Researcher: How does the starting nanobody sit on its target, a bacterial DUF433 domain-containing protein?

Target: MPARLLYNGSNEDPMPHWQPAAYKEYQWIVADPQLLGGKLAIRGTRLAVSLILECLAGGMTLDDIDQSFDCDFPRQALPEVLKVASEFTDSFHVAA

Nanobody: EVQLVESGGGVVQPGGSLRLSCAASGFILELSATSWVRQAPGKGPEWVSYIISKGGIIRYADSVKGRFTISRDNSKNTLYLQMNSLRPEDTALYYCAKPGLLRYDRGDELSSQGTLVTVSS

Predicted complex (target, then binder):
């Protein structure tokens, strides 16, 4: 089991070079049961797509996200975050 | 030097309350995302609550919603977790964490040592 599964893992043994599974053909969106319980996440981070959307909706800039999480948020991921959100909302409809 | 020091754990009967504190030094809580995490005996870590001040974001795990309240006091640079209506399944080591190491390649995170909360009759 990779030591980085929860990104709170031990420093004792190096993990294999595990990579989370890409979501569809996205470059920056991953979906893997071993990462955040299978939530859509930003490649290279432990940040869920839904968390990024919530931060942006709260008025945060990408610099605010970097500061809040002490990270280097990959700016190229933002268009994919928005596109995947568009796909999910487009497929939703209210049933009777 | 960046440090997190927690306190407030103990033994309490079901239905009781406890307030955990986490004092931060070396960084400003108001500018950072911070969280409470717990680890029950024989289980992996479980996030409990987090607060992201810049976005006005507060979230709770479903298992604690309506019972636990995260807050902070910016003048004391201290994070709190008010735990009400405690249940035996809340028994765990509780610690606070700064998620400033959310990068894959770093492999570490800043957290406190933990304070034991035991809920039993």
């Amino acid at each position: 089991m990779p030591a980085r599964l929860l990104y709170n893992g031990s420093n004792e043994d190096p993990m294999p070079h595990w990579q989370p599974a890409a979501y569809k053909e996205y470059q920056w969106i991953v979906a893997d049961p071993q990462l955040l319980g299978g939530k859509l996440a930003i490649r290279g981070t432990r940040l869920a797509v839904s968390l990024i959307l919530e931060c942006l909706a709260g008025g945060m800039t990408l610099d605010d996200i970097d500061q809040s999480f002490d990270c280097d948020f990959p700016r190229q991921a933002l268009p994919e975050v928005l596109k995947v959100a568009s796909e999910f909302t487009d497929s939703f409809h209210v049933a009777a | 030097e960046v440090q997190l020091v927690e306190s407030g754990g103990g033994v309490v009967q079901p239905g009781g309350s406890l307030r955990l504190s986490c004092a931060a030094s070396g960084f400003i809580l108001e500018l950072s995302a911070t969280s409470w995490v717990r680890q029950a005996p024989g289980k992996g870590p479980e996030w409990v609550s987090y607060i992201i001040s810049k976005g006005g974001i507060i979230r709770y795990a479903d298992s604690v919603k309506g019972r636990f309240t995260i807050s902070r006091d910016n003048s004391k640079n201290t994070l709190y977790l008010q735990m009400n209506s405690l249940r035996p399944e809340d028994t765990a080591l509780y610690y606070c964490a700064k998620p400033g190491l959310l990068r894959y390649d770093r492999g570490d995170e800043l957290s406190s040592q933990g304070t034991l909360v035991t809920v039993s009759s």

Modeller: Binder Ile52 rests on target Met60 and Phe69, binder Ala33 shares a backbone hydrogen bond with target Ser68, and binder Tyr104 lies against the target loops around Thr45. All structures and outcomes here are computed, not measured. Numbering is sequential along each chain. Substituted residues always belong to the binder, and their partners to the target.

Researcher: What does L31V+I57P do? Leu31 grazes Gln67 and Ser68, and Ile57 rests on Glu54 and Cys55.

Modeller: Predicted affinity decreases, and no reliable pose emerges. Proline may distort the backbone, but its effect isn't isolated.

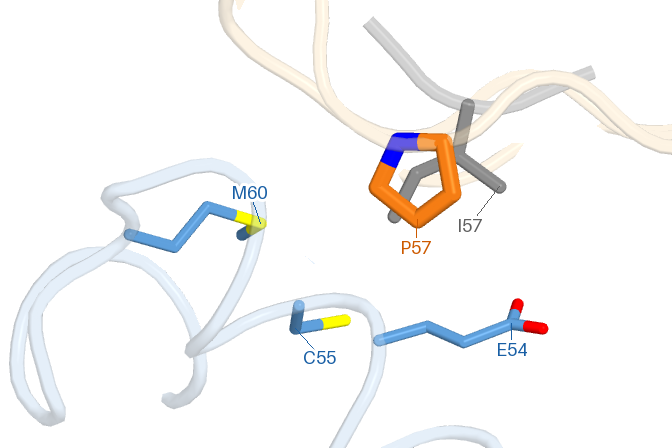
I57P near target Glu54, Cys55 and Met60, with the old side chain gray, the new orange and target residues blue. Throughout, dashed lines are the polar contacts of just the one model drawn; the text counts only contacts that most of the models share.

Researcher: And S32N+I57K+G100Y? Besides Ile57, this replaces Ser32, which brushes Ser68, and Gly100, which brushes Phe69 and Asp70.

Modeller: The candidate underperforms in silico. Its placement is too uncertain to explain why.

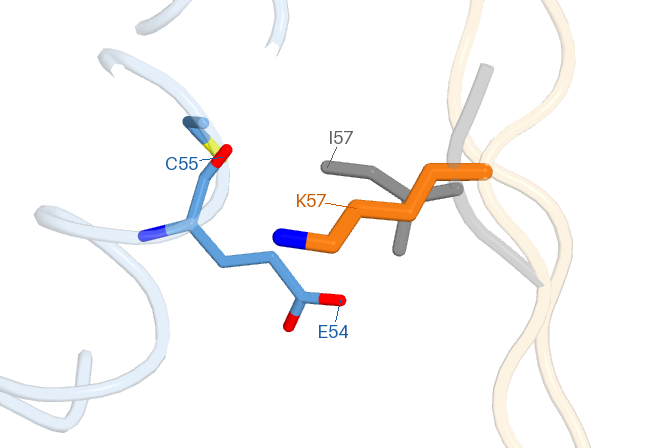
I57K overlaid on the earlier pose, beside target Glu54 and Cys55.

Researcher: What about I57L+R59Y, where Arg59 forms a salt bridge with Glu54?

Modeller: Predicted affinity decreases sharply, with no dependable pose. Losing the charge pair is a plausible cause.

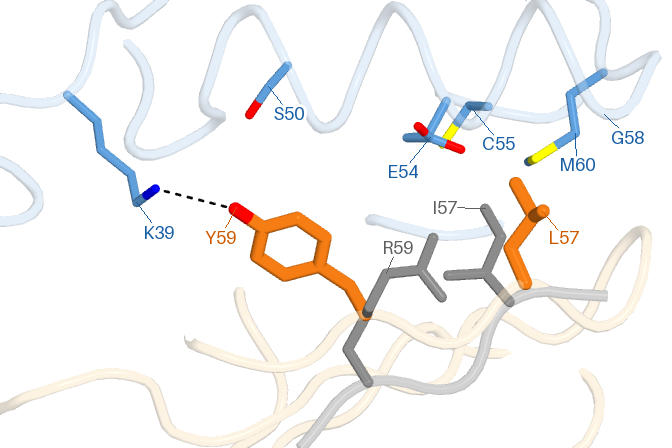
I57L+R59Y near target Glu54 and Cys55.

Researcher: Lys54 lies on Met60 and pairs with Asp64, while Gly55 skims Gly58 and Met60. How does L31T+K54P+G55Q fare?

Modeller: It is disfavored by the calculation and cannot be placed confidently. Proline cannot keep the salt bridge, which may matter.

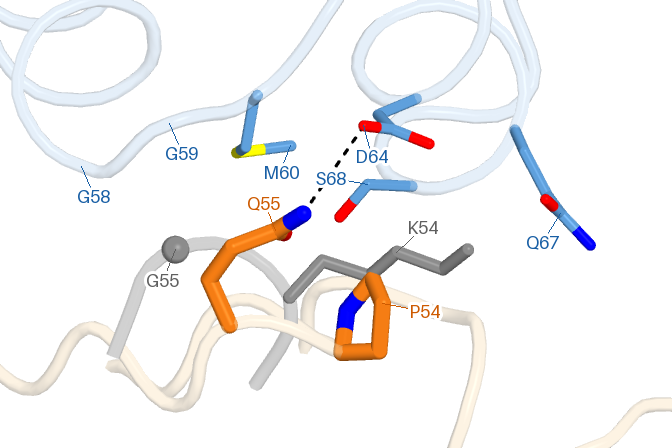
K54P+G55Q near target Met60 and Asp64.

Researcher: And Y50W+K98Y+L102D? Tyr50 meets Leu51, Lys98 grazes Asp70, and Leu102 leans on Arg46.

Modeller: This is predicted to weaken binding greatly. Without a trustworthy pose, the cause stays open.

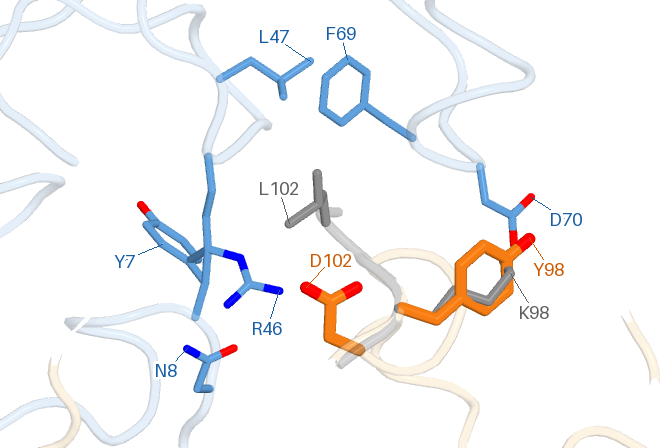
K98Y+L102D overlaid on the earlier pose, near target Arg46 and Asp70.

Researcher: What of K54P+G55Q+L101A, which also trims a leucine lightly touching Phe69?

Modeller: It underperforms in silico, with no settled pose. The lost Lys54 contacts are again suspects.

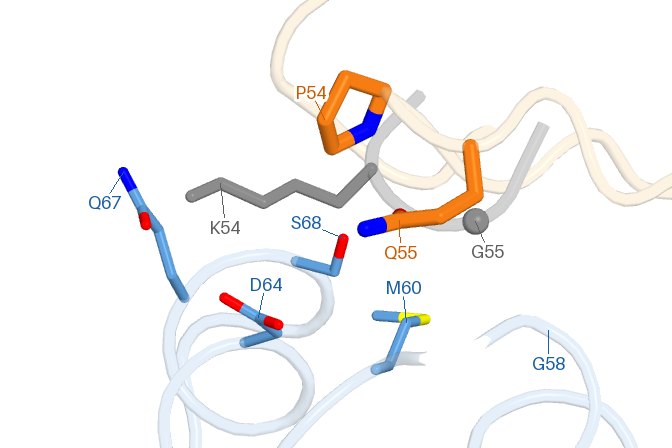
K54P+G55Q beside target Met60, Asp64 and Gln67.

Researcher: And L31S+K54P+G55N, at the positions facing Gln67, Asp64 and Met60?

Modeller: Predicted affinity decreases, and placement is uncertain. Every K54P candidate falls behind, suggesting proline suits this loop poorly, though it never appears alone.

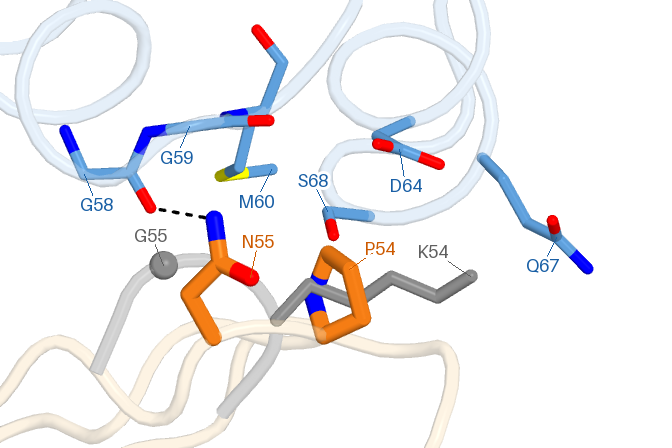
K54P+G55N near target Met60 and Asp64.

Researcher: How about S35D+L101P+L102Y? Ser35 has no steady partner, Leu101 brushes Phe69, and Leu102 meets Arg46.

Modeller: The modelled interface improves, making this the running best. In a shifted pose, Pro101 meets Asp70 and Tyr102 covers Gly44, Thr45 and Arg46, while Asp35 has no steady contact. A stiffer loop and broader ring may help.

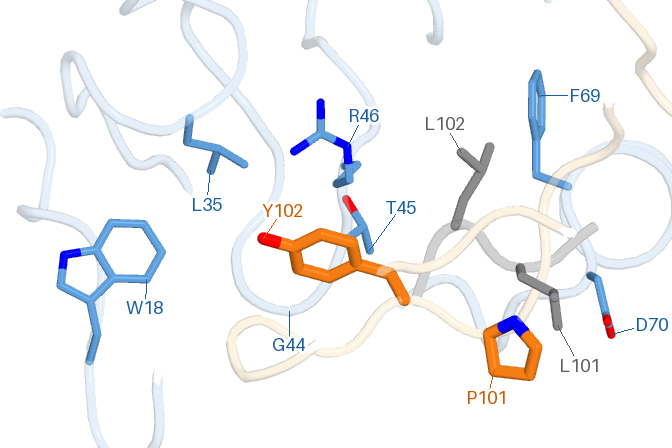
L101P+L102Y near target Gly44, Thr45, Arg46 and Asp70.

Researcher: From there, I52W+K54F+G100R? Ile52 contacts Met60 and Phe69; Lys54 contacts Met60, Asp64 and Gln67; Gly100 skims Phe69 and Asp70.

Modeller: The calculation strongly disfavors it, and no credible pose results. The larger side chains may crowd the interface.

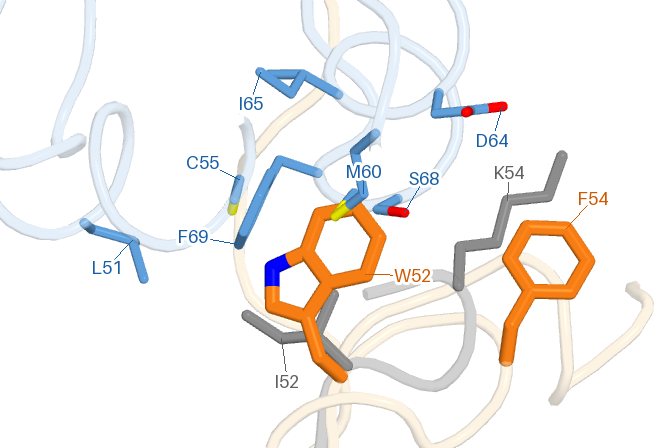
I52W+K54F overlaid on the earlier pose, near target Met60, Asp64 and Phe69.

Researcher: And L29I+L31N+Y102L? Leu29 lacks a steady partner, Leu31 meets Gln67, and Tyr102 covers Gly44 through Arg46.

Modeller: Predicted affinity is essentially unchanged, so the running best stays. The pose shifts, Asn31 gains a backbone hydrogen bond with Ser68, and Leu102 finds Leu47, Phe69 and Cys71, perhaps an even trade.

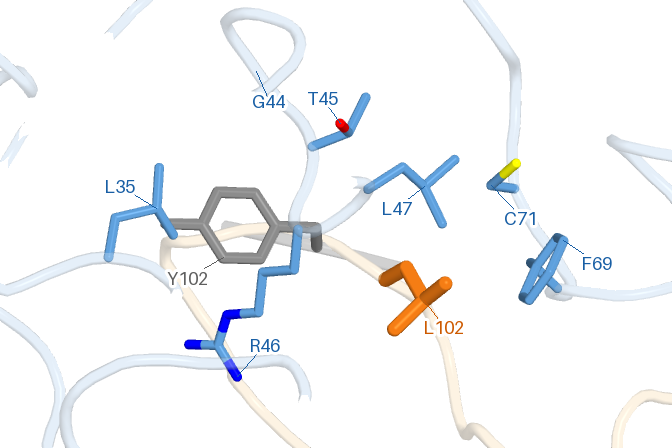
Y102L near target Arg46, Leu47, Phe69 and Cys71.

Researcher: What about Y50R+K98L+Y102W? Alongside that same Tyr102, Tyr50 now only grazes Leu51 and Glu54, and Lys98 grazes Asp70.

Modeller: The modelled interface deteriorates. The binder moves, Arg50 merely brushes Leu51, Leu98 lacks a steady partner, and Trp102 meets Cys71. Little seems to replace the lost loop contacts.

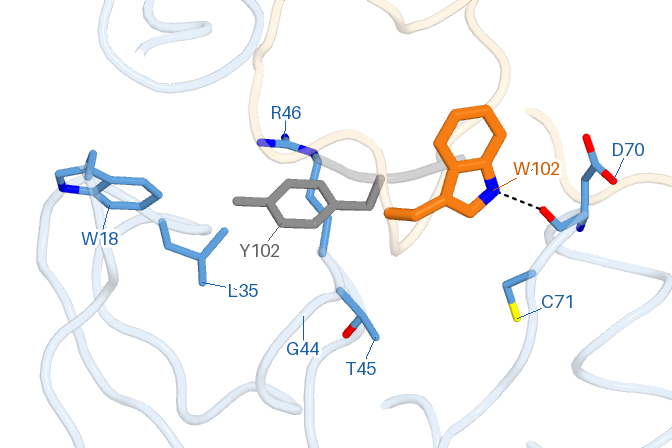
Y102W near target Thr45, Arg46 and Cys71.

Researcher: And Y50H+G55Q, replacing light contacts around Glu54 and Met60?

Modeller: Predicted affinity increases, and both substitutions carry forward. His50 hydrogen-bonds to Glu54, while Gln55 lies on Met60 and hydrogen-bonds to Asp64. The pose shifts and binder Lys54 loses contacts, but donors suited to those two carboxylates may more than compensate.

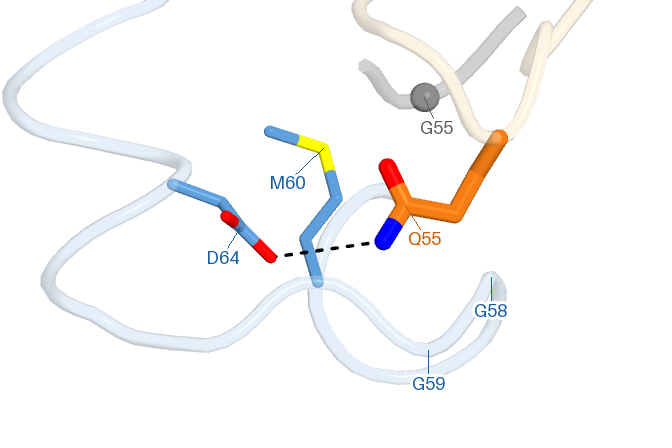
G55Q beside target Met60 and Asp64.

Researcher: Ser53 now rests on Met60, Arg59 pairs with Glu54, and Gly100 skims Phe69. What does S53L+R59A+G100L do?

Modeller: It underperforms badly in silico, without a reliable pose. Added bulk or the missing salt bridge could be responsible.

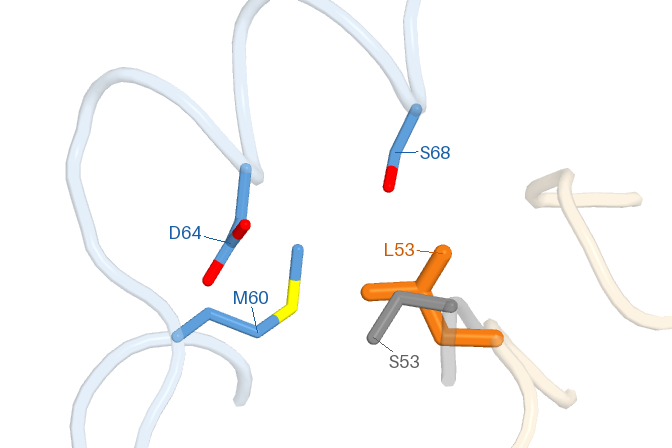
S53L near target Met60, Asp64 and Ser68.

Researcher: And L29V+L31N+I57V? Leu29 has no steady contact, Leu31 meets Gln67, and Ile57 spans Glu54, Cys55, Gly58 and Met60.

Modeller: It is favored by the calculation and becomes the running best. Asn31 keeps Gln67, Val57 keeps all but Cys55, and Val29 gains nothing, so the contacts don't explain the improvement.

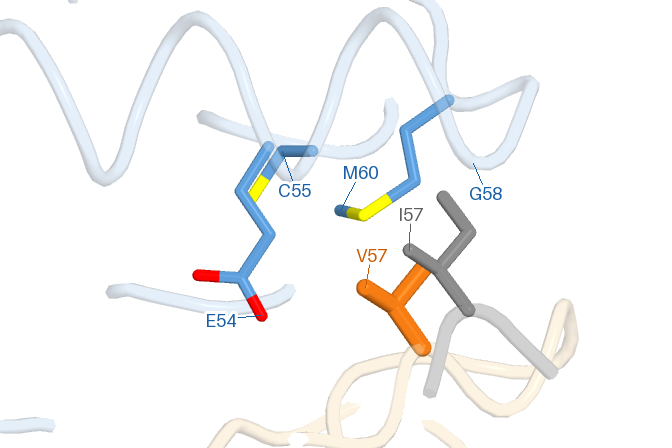
I57V near target Glu54, Gly58 and Met60.

Researcher: What about S32R+D35A+R59L? Ser32 brushes Ser68, Asp35 lacks a steady partner, and Arg59 lies against Glu54.

Modeller: The modelled interface deteriorates markedly. Arg32 bonds to Gln67's backbone and Leu59 meets Leu51 and Glu54, but binder His50 and Pro101 lose hydrogen bonds as the pose shifts. Every candidate replacing Arg59 falls far behind, suggesting its charge matters.

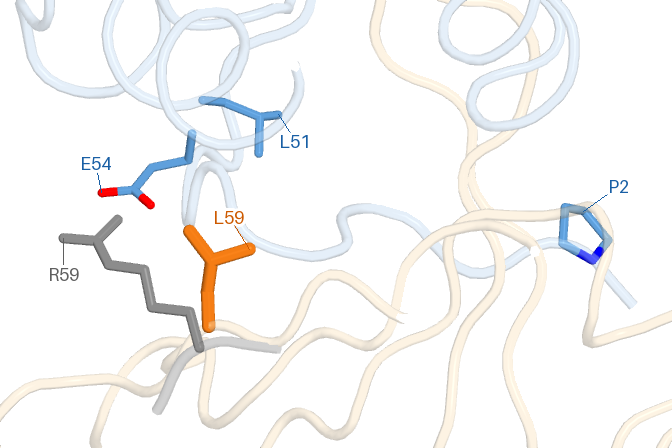
R59L near target Leu51 and Glu54.

Researcher: D35S+H50Y+Y102L restores three starting residues. His50 bonds to Glu54, while Tyr102 touches Thr45 and Cys71 and bonds to Asp72's backbone. What happens?

Modeller: Predicted affinity decreases steeply. In the altered pose, Tyr50 meets Leu51, while Ser35 and Leu102 hold no steady contact. The lost hydrogen bonds probably contribute, although leucine at 102 is tolerated in an earlier setting.

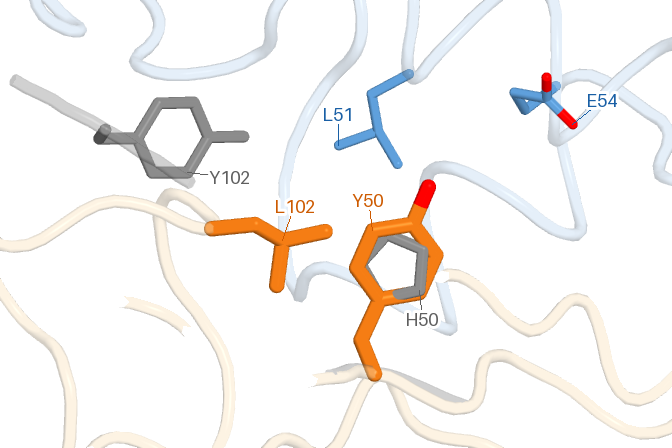
H50Y+Y102L with the old binder overlaid on the new pose, showing target Leu51 and Glu54.

Researcher: And N31T+S53G+R106G? Asn31 meets Gln67, Ser53 meets Met60, and Arg106 grazes Asp13.

Modeller: This is predicted to strengthen binding and becomes the running best. Thr31 keeps Gln67, and both glycines make only faint contacts. Smaller residues may permit the shift that brings binder Pro99 onto target Phe69.

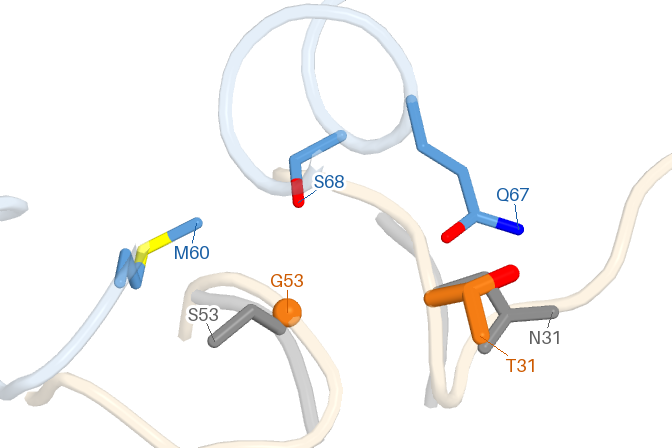
N31T+S53G near target Met60, Gln67 and Ser68.

Researcher: How about A33S+G53Y+Y102K? Ala33 holds Ser68 and Phe69, Gly53 skims Met60 and Ser68, and Tyr102 holds Cys71 and Asp72.

Modeller: It underperforms in silico. The pose shifts, Ser33 keeps its partners, Tyr53 adds hydrogen bonds to Asp64 and Gln67, and Lys102 bonds to Asp70's backbone instead of Asp72's. These contacts don't clearly explain the decline.

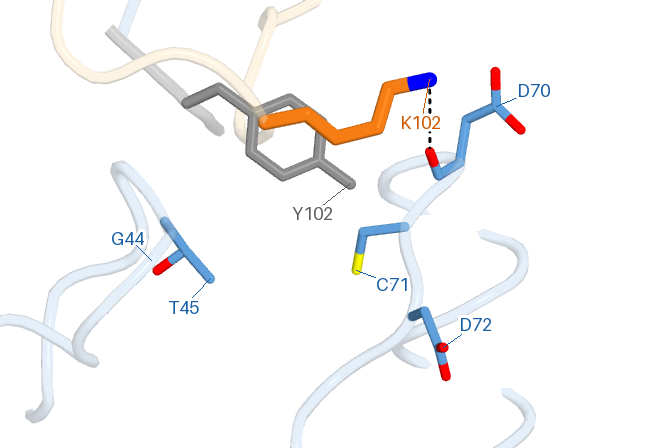
Y102K near target Asp70, Cys71 and Asp72.

Researcher: Which design is best overall?

Modeller: The one carrying L29V+L31T+S35D+Y50H+S53G+G55Q+I57V+L101P+L102Y+R106G. It far outperforms the start in silico, with a confidently modelled interface.

Final sequence: EVQLVESGGGVVQPGGSLRLSCAASGFIVETSATDWVRQAPGKGPEWVSHIIGKQGVIRYADSVKGRFTISRDNSKNTLYLQMNSLRPEDTALYYCAKPGPYRYDGGDELSSQGTLVTVSS

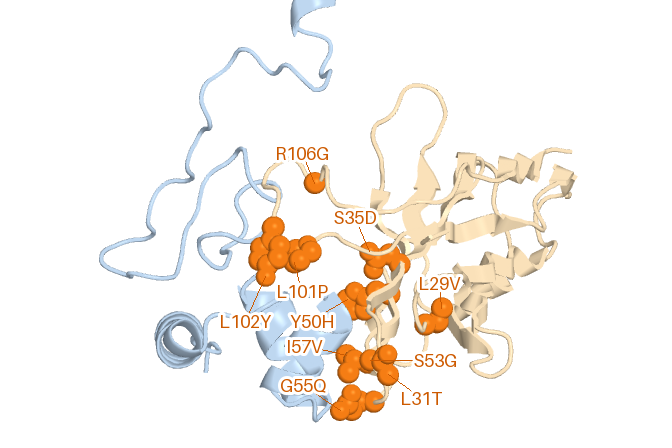
The final complex, with the target pale blue, the binder pale orange and side chains differing from the start as orange spheres.

Researcher: What does this target want from a binder?

Modeller: The predictions favor polar partners for its acidic residues: binder His50 and Arg59 for target Glu54, Gln55 for Asp64, and Lys98 for Asp70. They favor compact nonpolar side chains against target Met60 and Phe69, supplied by binder Ala33, Ile52, Val57, Pro99 and Pro101. Binder Tyr102 and Tyr104 combine packing with hydrogen bonds to the backbone of the target's loops.

On the binder, they disfavor replacing Arg59, putting proline at 54 or 57, and adding bulk at 52, 53 or 100. Because substitutions always come in groups, each single-position preference remains an inference.